The target was a cytoplasmic protein from Xanthomonadales.

Target sequence: MTQVQTRMSRTSELSFNRQALASSQIAVCVYCLKEFQPSRITEWVDEGSGGETALCPFCDIDAVAGFNGEVDSAWVADEHRKQLEYK

Starting nanobody, numbered sequentially along the chain: QVQLQQSGGGLVQAGGSLRLSCAASGRTDSIGWMGWFRQAPGKEREFVGGIILTYNVPTYADSVRGRFTISRDDAKATVYLQMNSLKPEDTAVYYCATADSSSDGTSSGADLIWGQGTQVTVSS

The two are predicted to dock like this:
Amino acid sequence: MTQVQTRMSRTSELSFNRQALASSQIAVCVYCLKEFQPSRITEWVDEGSGGETALCPFCDIDAVAGFNGEVDSAWVADEHRKQLEYK
Amino acid sequence: QVQLQQSGGGLVQAGGSLRLSCAASGRTDSIGWMGWFRQAPGKEREFVGGIILTYNVPTYADSVRGRFTISRDDAKATVYLQMNSLKPEDTAVYYCATADSSSDGTSSGADLIWGQGTQVTVSS
């Protein structure tokens, strides 16, 4: 019954994620699939009242999610698929 | 620089099978994803399936799930698309692709690098 924390590794959605990413151990761009430290994020889109959304420092796409511990690779794969289907 | 070379394809009867190959060359150590798209005459190019190489996680379009399987041979830097239970609607030119981040200003990481295309024709 103590396994829930391992499965709750994702800290953020793909938007409105500045606070979540600031406290995350790792960031992943679901478009270009690079992993990087959240501190590498230098550009943000101001979304108004909802907050700010990260841009990937490698490909500039607003497709960055945060994780603590293990990256949820199945979730990343599904999000990547969605990016390619609607590109 | 990455270049993709495709092989396989051809003409097959409905219900048959084919295997497509996509071999990467050049700077292949930075490739995180390889995938397949297809384009039938008069239609837009559509996603078929792909694999995140870093995590070894495949994904498939709903129309091919259960019939197509992606596999890889890391020693050859090659990804395969095994197509089983083929239907006439699978007829298309199949393209493999990978994501590449280019220098600033001329292209974004949104651009894909494409293979040359392989015709697959499924006759009824």

All structures and outcomes here were predicted by a model rather than measured, and real binding may differ.

## Step 1: Tyr55 to Ala

Binder Tyr55 in CDR2 was mutated to Ala. It had no assignable contacts, since the starting nanobody could not be placed reliably on the target. The mutant underperformed in silico and was dropped. Its placement was also uncertain, so contacts offered no explanation.

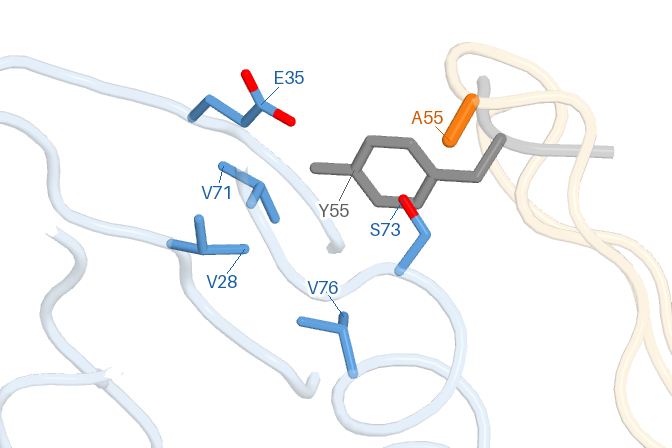
Tyr55 to Ala, with the old side chain gray, the new one orange, and target residues including Glu35 and Val76 blue. Throughout, dashed lines are the polar contacts of just the one model drawn; the description keeps to bonds found in a majority of the models.

## Step 2: Gly32 to Tyr

Binder Gly32 in CDR1, likewise without defined contacts, became Tyr. Predicted affinity was higher, and this became the parent sequence. Tyr32 hydrogen-bonded to the backbone of target Cys32 and lay against target Leu33. Its ring and hydroxyl probably supplied an anchor that glycine could not.

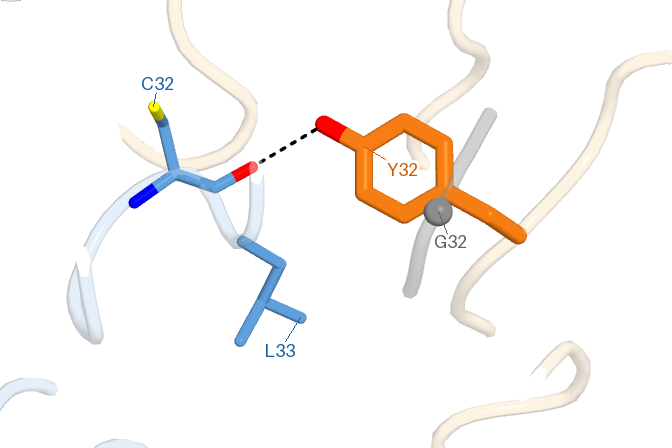
Gly32 to Tyr beside target Cys32 and Leu33.

## Step 3: Tyr55 to Ile

Binder Tyr55, now hydrogen-bonded to target Glu35 and resting on Val71, Ser73 and Val76, was mutated to Ile. The mutant was far inferior by the score, so Tyr stayed. No reliable binding mode remained, plausibly because Ile had neither the ring's reach nor a hydroxyl for the carboxylate.

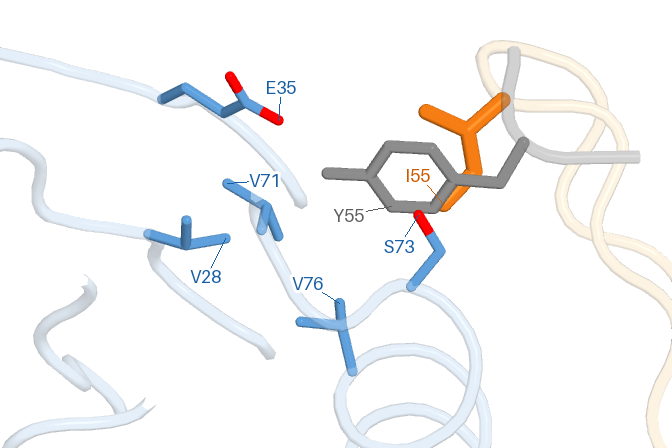
Tyr55 to Ile near target Glu35, Val71, Ser73 and Val76.

## Step 4: Ser107 to Thr

Binder Ser107 in CDR3, which grazed target Phe58 and Cys59, became Thr. Predicted affinity was essentially unchanged, and Ser was kept. Thr made no lasting contact, suggesting that this side chain contributed little.

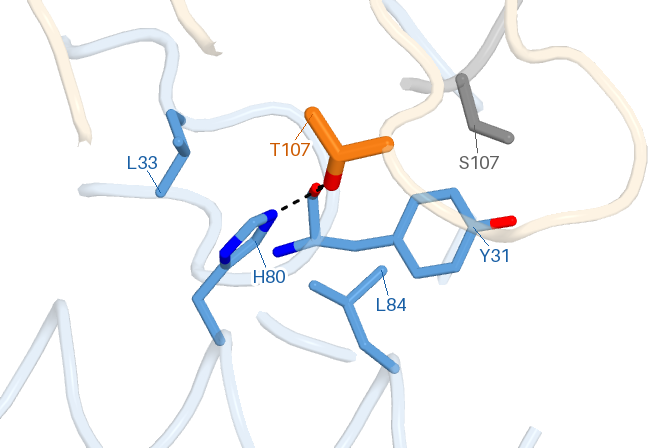
Ser107 to Thr, with the old binder overlaid on the new pose, and target Tyr31, Leu33, His80 and Leu84.

## Step 5: Ser108 to Asp

Binder Ser108, in marginal contact with target Tyr31, was mutated to Asp. The mutant scored about level with the parent sequence and was not adopted. The carboxylate found no consistent target partner and may have faced solvent.

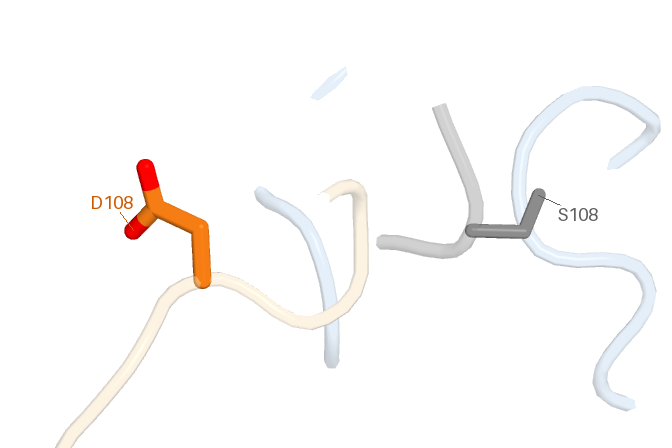
Ser108 to Asp, with the old binder overlaid on the new pose and no target residue near enough to draw.

## Step 6: Ser108 to Tyr

The same serine, beside target Tyr31, next became Tyr. Performance in silico was again similar, and Ser stayed. Even this large ring only brushed target Tyr31, so side-chain identity seemed to matter little here.

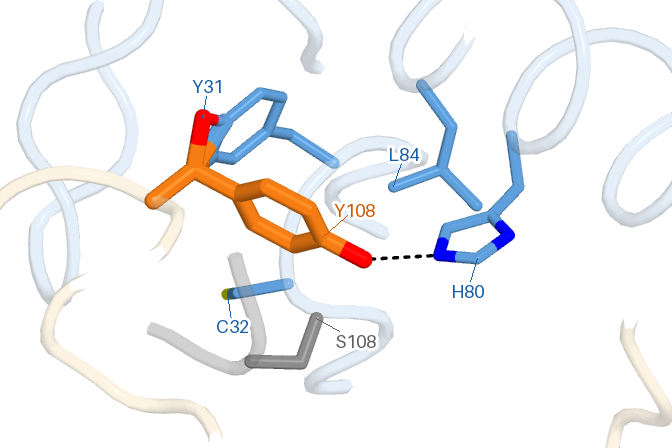
Ser108 to Tyr, with the old binder overlaid on the new pose, and target Tyr31, Cys32, His80 and Leu84.

## Step 7: Gly105 to Ala

Binder Gly105 in CDR3, which had no persistent target contact, was mutated to Ala. Predicted affinity was far lower, and the mutation was discarded. The nanobody lost its defined placement. Contacts did not explain this, though the loop may have needed a backbone geometry that favors glycine.

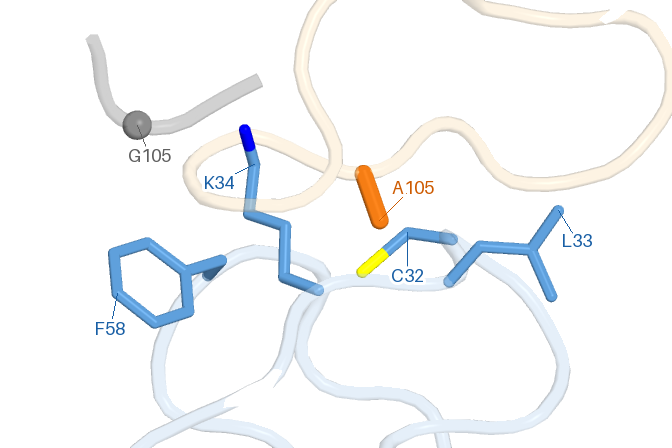
Gly105 to Ala, overlaid on the earlier pose, with target Cys32, Leu33, Lys34 and Phe58.

## Step 8: Ile52 to Leu

Binder Ile52 in CDR2, which sat against target Leu33 and Ala77, became Leu. The mutant heavily underperformed in silico and was rejected. It had no dependable docking position. Since the two residues are equal in size, moving the branch away from the beta carbon probably spoiled the fit.

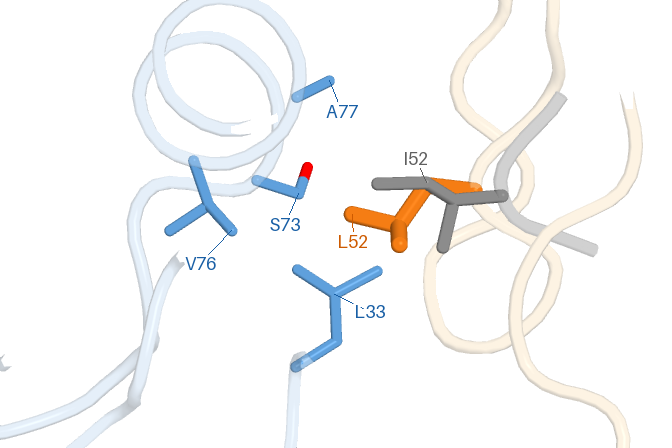
Ile52 to Leu near target Leu33 and Ala77.

## Step 9: Val57 to Ile

Binder Val57 in CDR2, which touched target Ala77, was mutated to Ile. The result was superior by the score and became the parent sequence. Ile57 reached both Ser73 and Ala77, so its extra carbon apparently covered more of the target helix. Binder Ile52 also gained target His80, although binder Tyr32 lost its bond to target Cys32 and binder Trp33 left target Leu33.

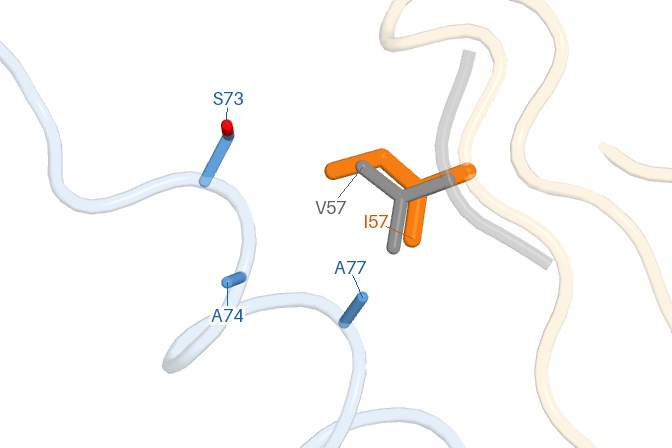
Val57 to Ile beside target Ser73, Ala74 and Ala77.

## Step 10: Tyr55 to Ala and Gly109 to Ile

This step paired Tyr55 to Ala with Gly109 to Ile in CDR3. The tyrosine had engaged target Glu35, Ser73 and Val76, while the glycine had skimmed target Tyr31. Predicted affinity was much lower, and neither mutation was kept. The complex became uncertain. Losing the tyrosine was a plausible cause, given steps 1 and 3, but the two effects were not separated.

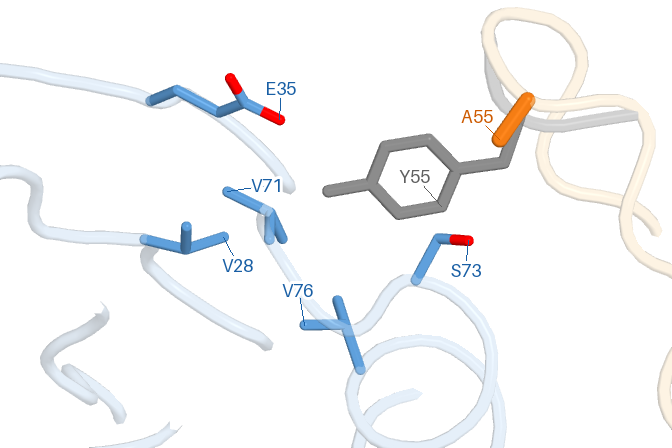
Tyr55 to Ala, overlaid on the earlier pose, with target Glu35, Ser73 and Val76.

## Step 11: Ile52 to Val

Binder Ile52, then touching target Leu33, Ala77 and His80, was shortened to Val. The mutant was comparable by the score, and the parent sequence stood. Val kept the first two contacts, and binder Tyr32 regained its bond to the target Cys32 backbone. Unlike Leu, Val preserved beta branching, which may explain why it was tolerated.

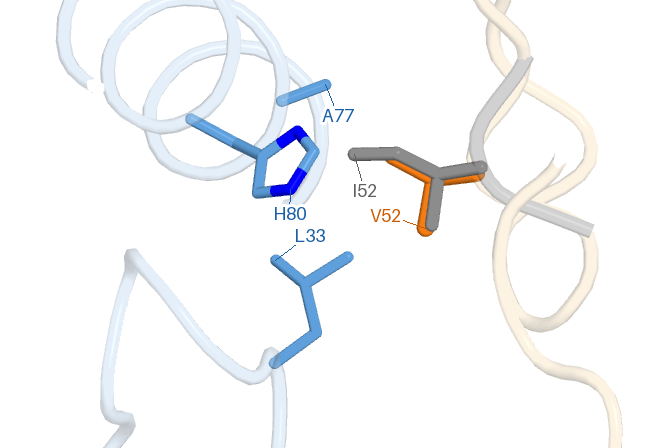
Ile52 to Val with target Leu33, Ala77 and His80.

## Step 12: Ile52 to Val and Ser103 to Asp

Ile52 to Val was then combined with Ser103 to Asp in CDR3. The isoleucine had touched target Leu33, Ala77 and His80, while the serine had no regular target partner. The pair greatly outperformed the parent sequence in silico and was carried forward.

Val52 held all three contacts, and Asp103 lay against target Phe58. Binder Tyr32 shifted its packing from target Cys32 to Lys34, binder Trp33 recovered target Leu33, and binder Ala110 met target Ile61. Because Val52 alone had been neutral, Asp103 probably drove the gain, by itself or with Val52. It formed no salt bridge to the target and may instead have helped seat CDR3.

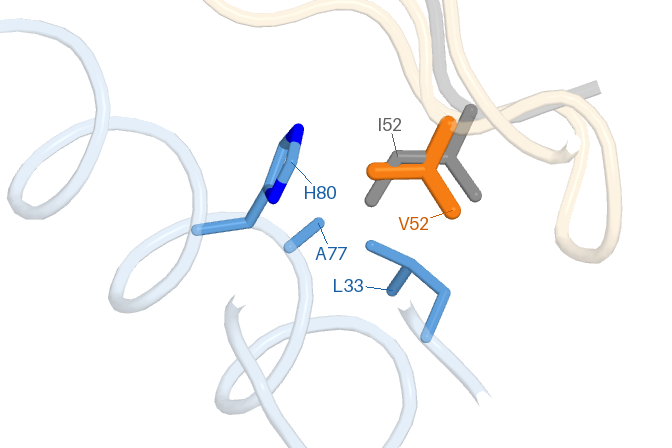
Ile52 to Val in the double mutant, with target Leu33, Ala77 and His80.

## Step 13: Ala110 to Phe

Binder Ala110, which touched target Ile61 and hydrogen-bonded through its backbone to target Tyr31, became Phe. This was far inferior by the score and was dropped. Phe leaned on target Tyr31, but both earlier interactions vanished, as did the backbone bond from binder Ser101 to target Lys34. The bulky ring likely displaced CDR3.

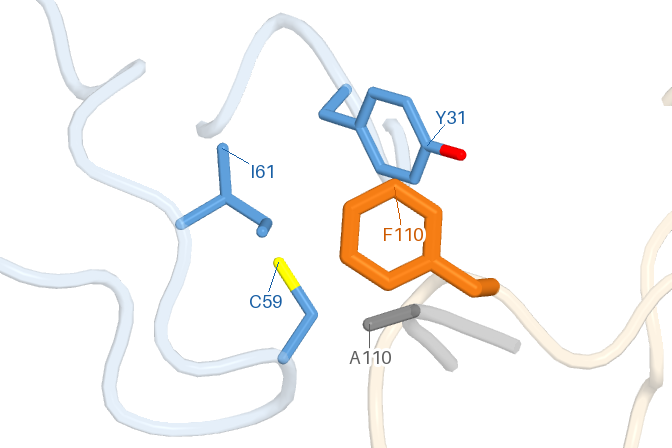
Ala110 to Phe near target Tyr31, Cys59 and Ile61.

## Step 14: Thr54 to Val and Asp103 to Tyr

Binder Thr54 in CDR2, in faint contact with target Leu33, became Val, while binder Asp103, against target Phe58, became Tyr. Predicted affinity was far lower, and both were rejected. No trustworthy complex emerged. Either the lost threonine hydroxyl or the swap of a small acid for a large ring could have been responsible.

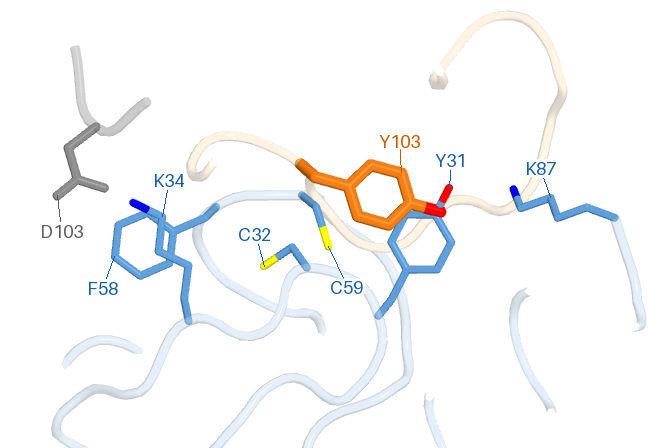
Asp103 to Tyr, overlaid on the earlier pose, with target residues including Lys34 and Phe58.

## Step 15: Leu112 to Tyr

Binder Leu112 in CDR3, which only just reached target Tyr31, was mutated to Tyr. It underperformed by a wide margin in silico, so Leu stayed. The mutant could not be placed with confidence. The slight original contact did not explain this, though the ring may have disturbed the loop.

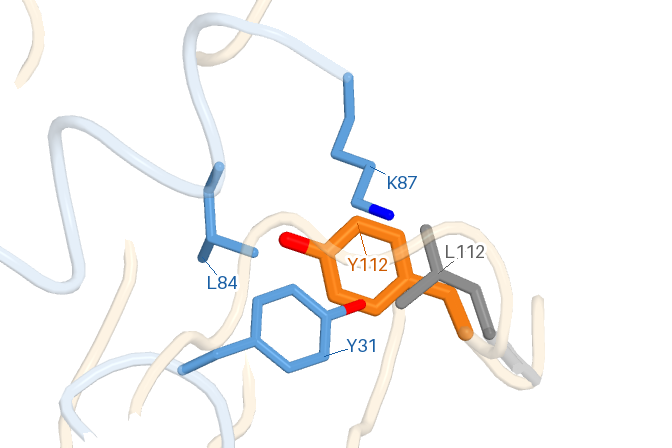
Leu112 to Tyr, overlaid on the earlier pose, with target Tyr31, Leu84 and Lys87.

## Step 16: Trp33 to Ser and Val52 to Ile

Binder Trp33 in CDR1, spanning target Leu33, His80 and Leu84, became Ser, and binder Val52, against target Leu33, Ala77 and His80, returned to Ile. The pair was greatly inferior by the score and was discarded.

Ser33 retained only target His80, now with a hydrogen bond, while Ile52 matched valine's contacts. Binder Ala110 and Leu112 picked up target Lys87. Since Ile and Val had been interchangeable earlier, losing the broad indole surface was the likelier cause, though it was not tested alone.

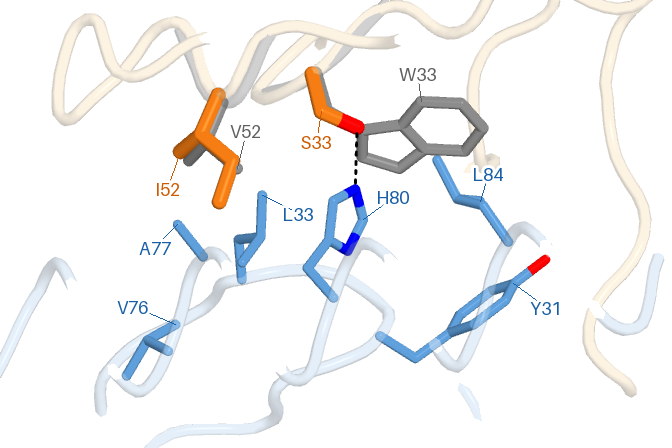
Trp33 to Ser and Val52 to Ile, with target Leu33, Ala77, His80 and Leu84.

## Step 17: Tyr32 to Gly

Binder Tyr32, which lay against target Leu33 and Lys34 and hydrogen-bonded to the latter, reverted to Gly. Predicted affinity was lower, so Tyr was retained. Gly scarcely reached target Leu33, and binder Ser101 lost its bond to target Lys34, although binder Trp33 gained one to target His80. As in step 2, the tyrosine appeared to act as an anchor.

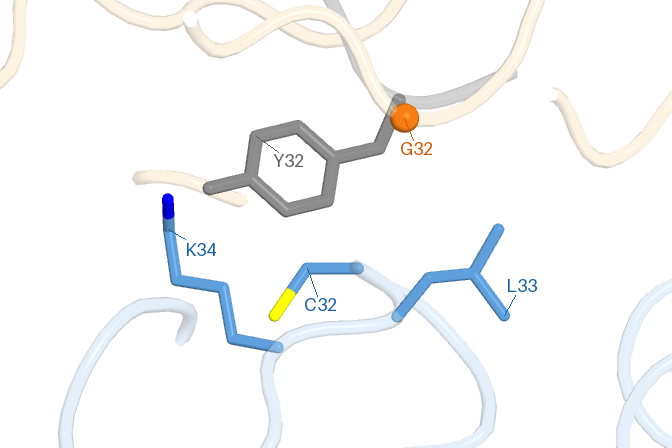
Tyr32 to Gly beside target Cys32, Leu33 and Lys34.

## The final design and what the predictions favored

The best design came from step 12 and was far superior to the start by the score, with a confidently modelled interface. It carried Gly32 to Tyr, Ile52 to Val, Val57 to Ile and Ser103 to Asp.

Final sequence: QVQLQQSGGGLVQAGGSLRLSCAASGRTDSIYWMGWFRQAPGKEREFVGGIVLTYNIPTYADSVRGRFTISRDDAKATVYLQMNSLKPEDTAVYYCATADSSDDGTSSGADLIWGQGTQVTVSS

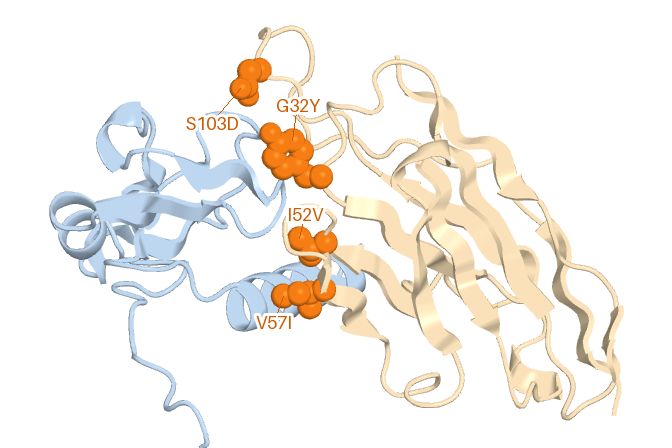
The final complex, with the target pale blue, the binder pale orange, and side chains that differ from the start as orange spheres.

The predictions favored three binder aromatics: Tyr32 on the target strand at Leu33 and Lys34, Trp33 bridging target Leu33 and the helix at His80 and Leu84, and Tyr55 bonding to target Glu35. Around target Ala77, they preferred beta-branched hydrophobic residues, with Val or Ile at binder position 52 and Ile at 57. Binder Phe37, Phe47 and Thr59 covered more of that helix, and binder Arg65 sat near the like-charged target Arg81, but none of these was varied.

In CDR3, the predictions favored Asp103 against target Phe58 and a small residue at 110, with the backbones of binder Ser101, Ser108 and Ala110 bonding to target Lys34, Cys59 and Tyr31, respectively. Binder positions 107 and 108 tolerated the mutations tried. The changes to avoid were removing the three aromatics, placing Leu at 52, and adding bulk at binder Gly105, Ala110 or Leu112.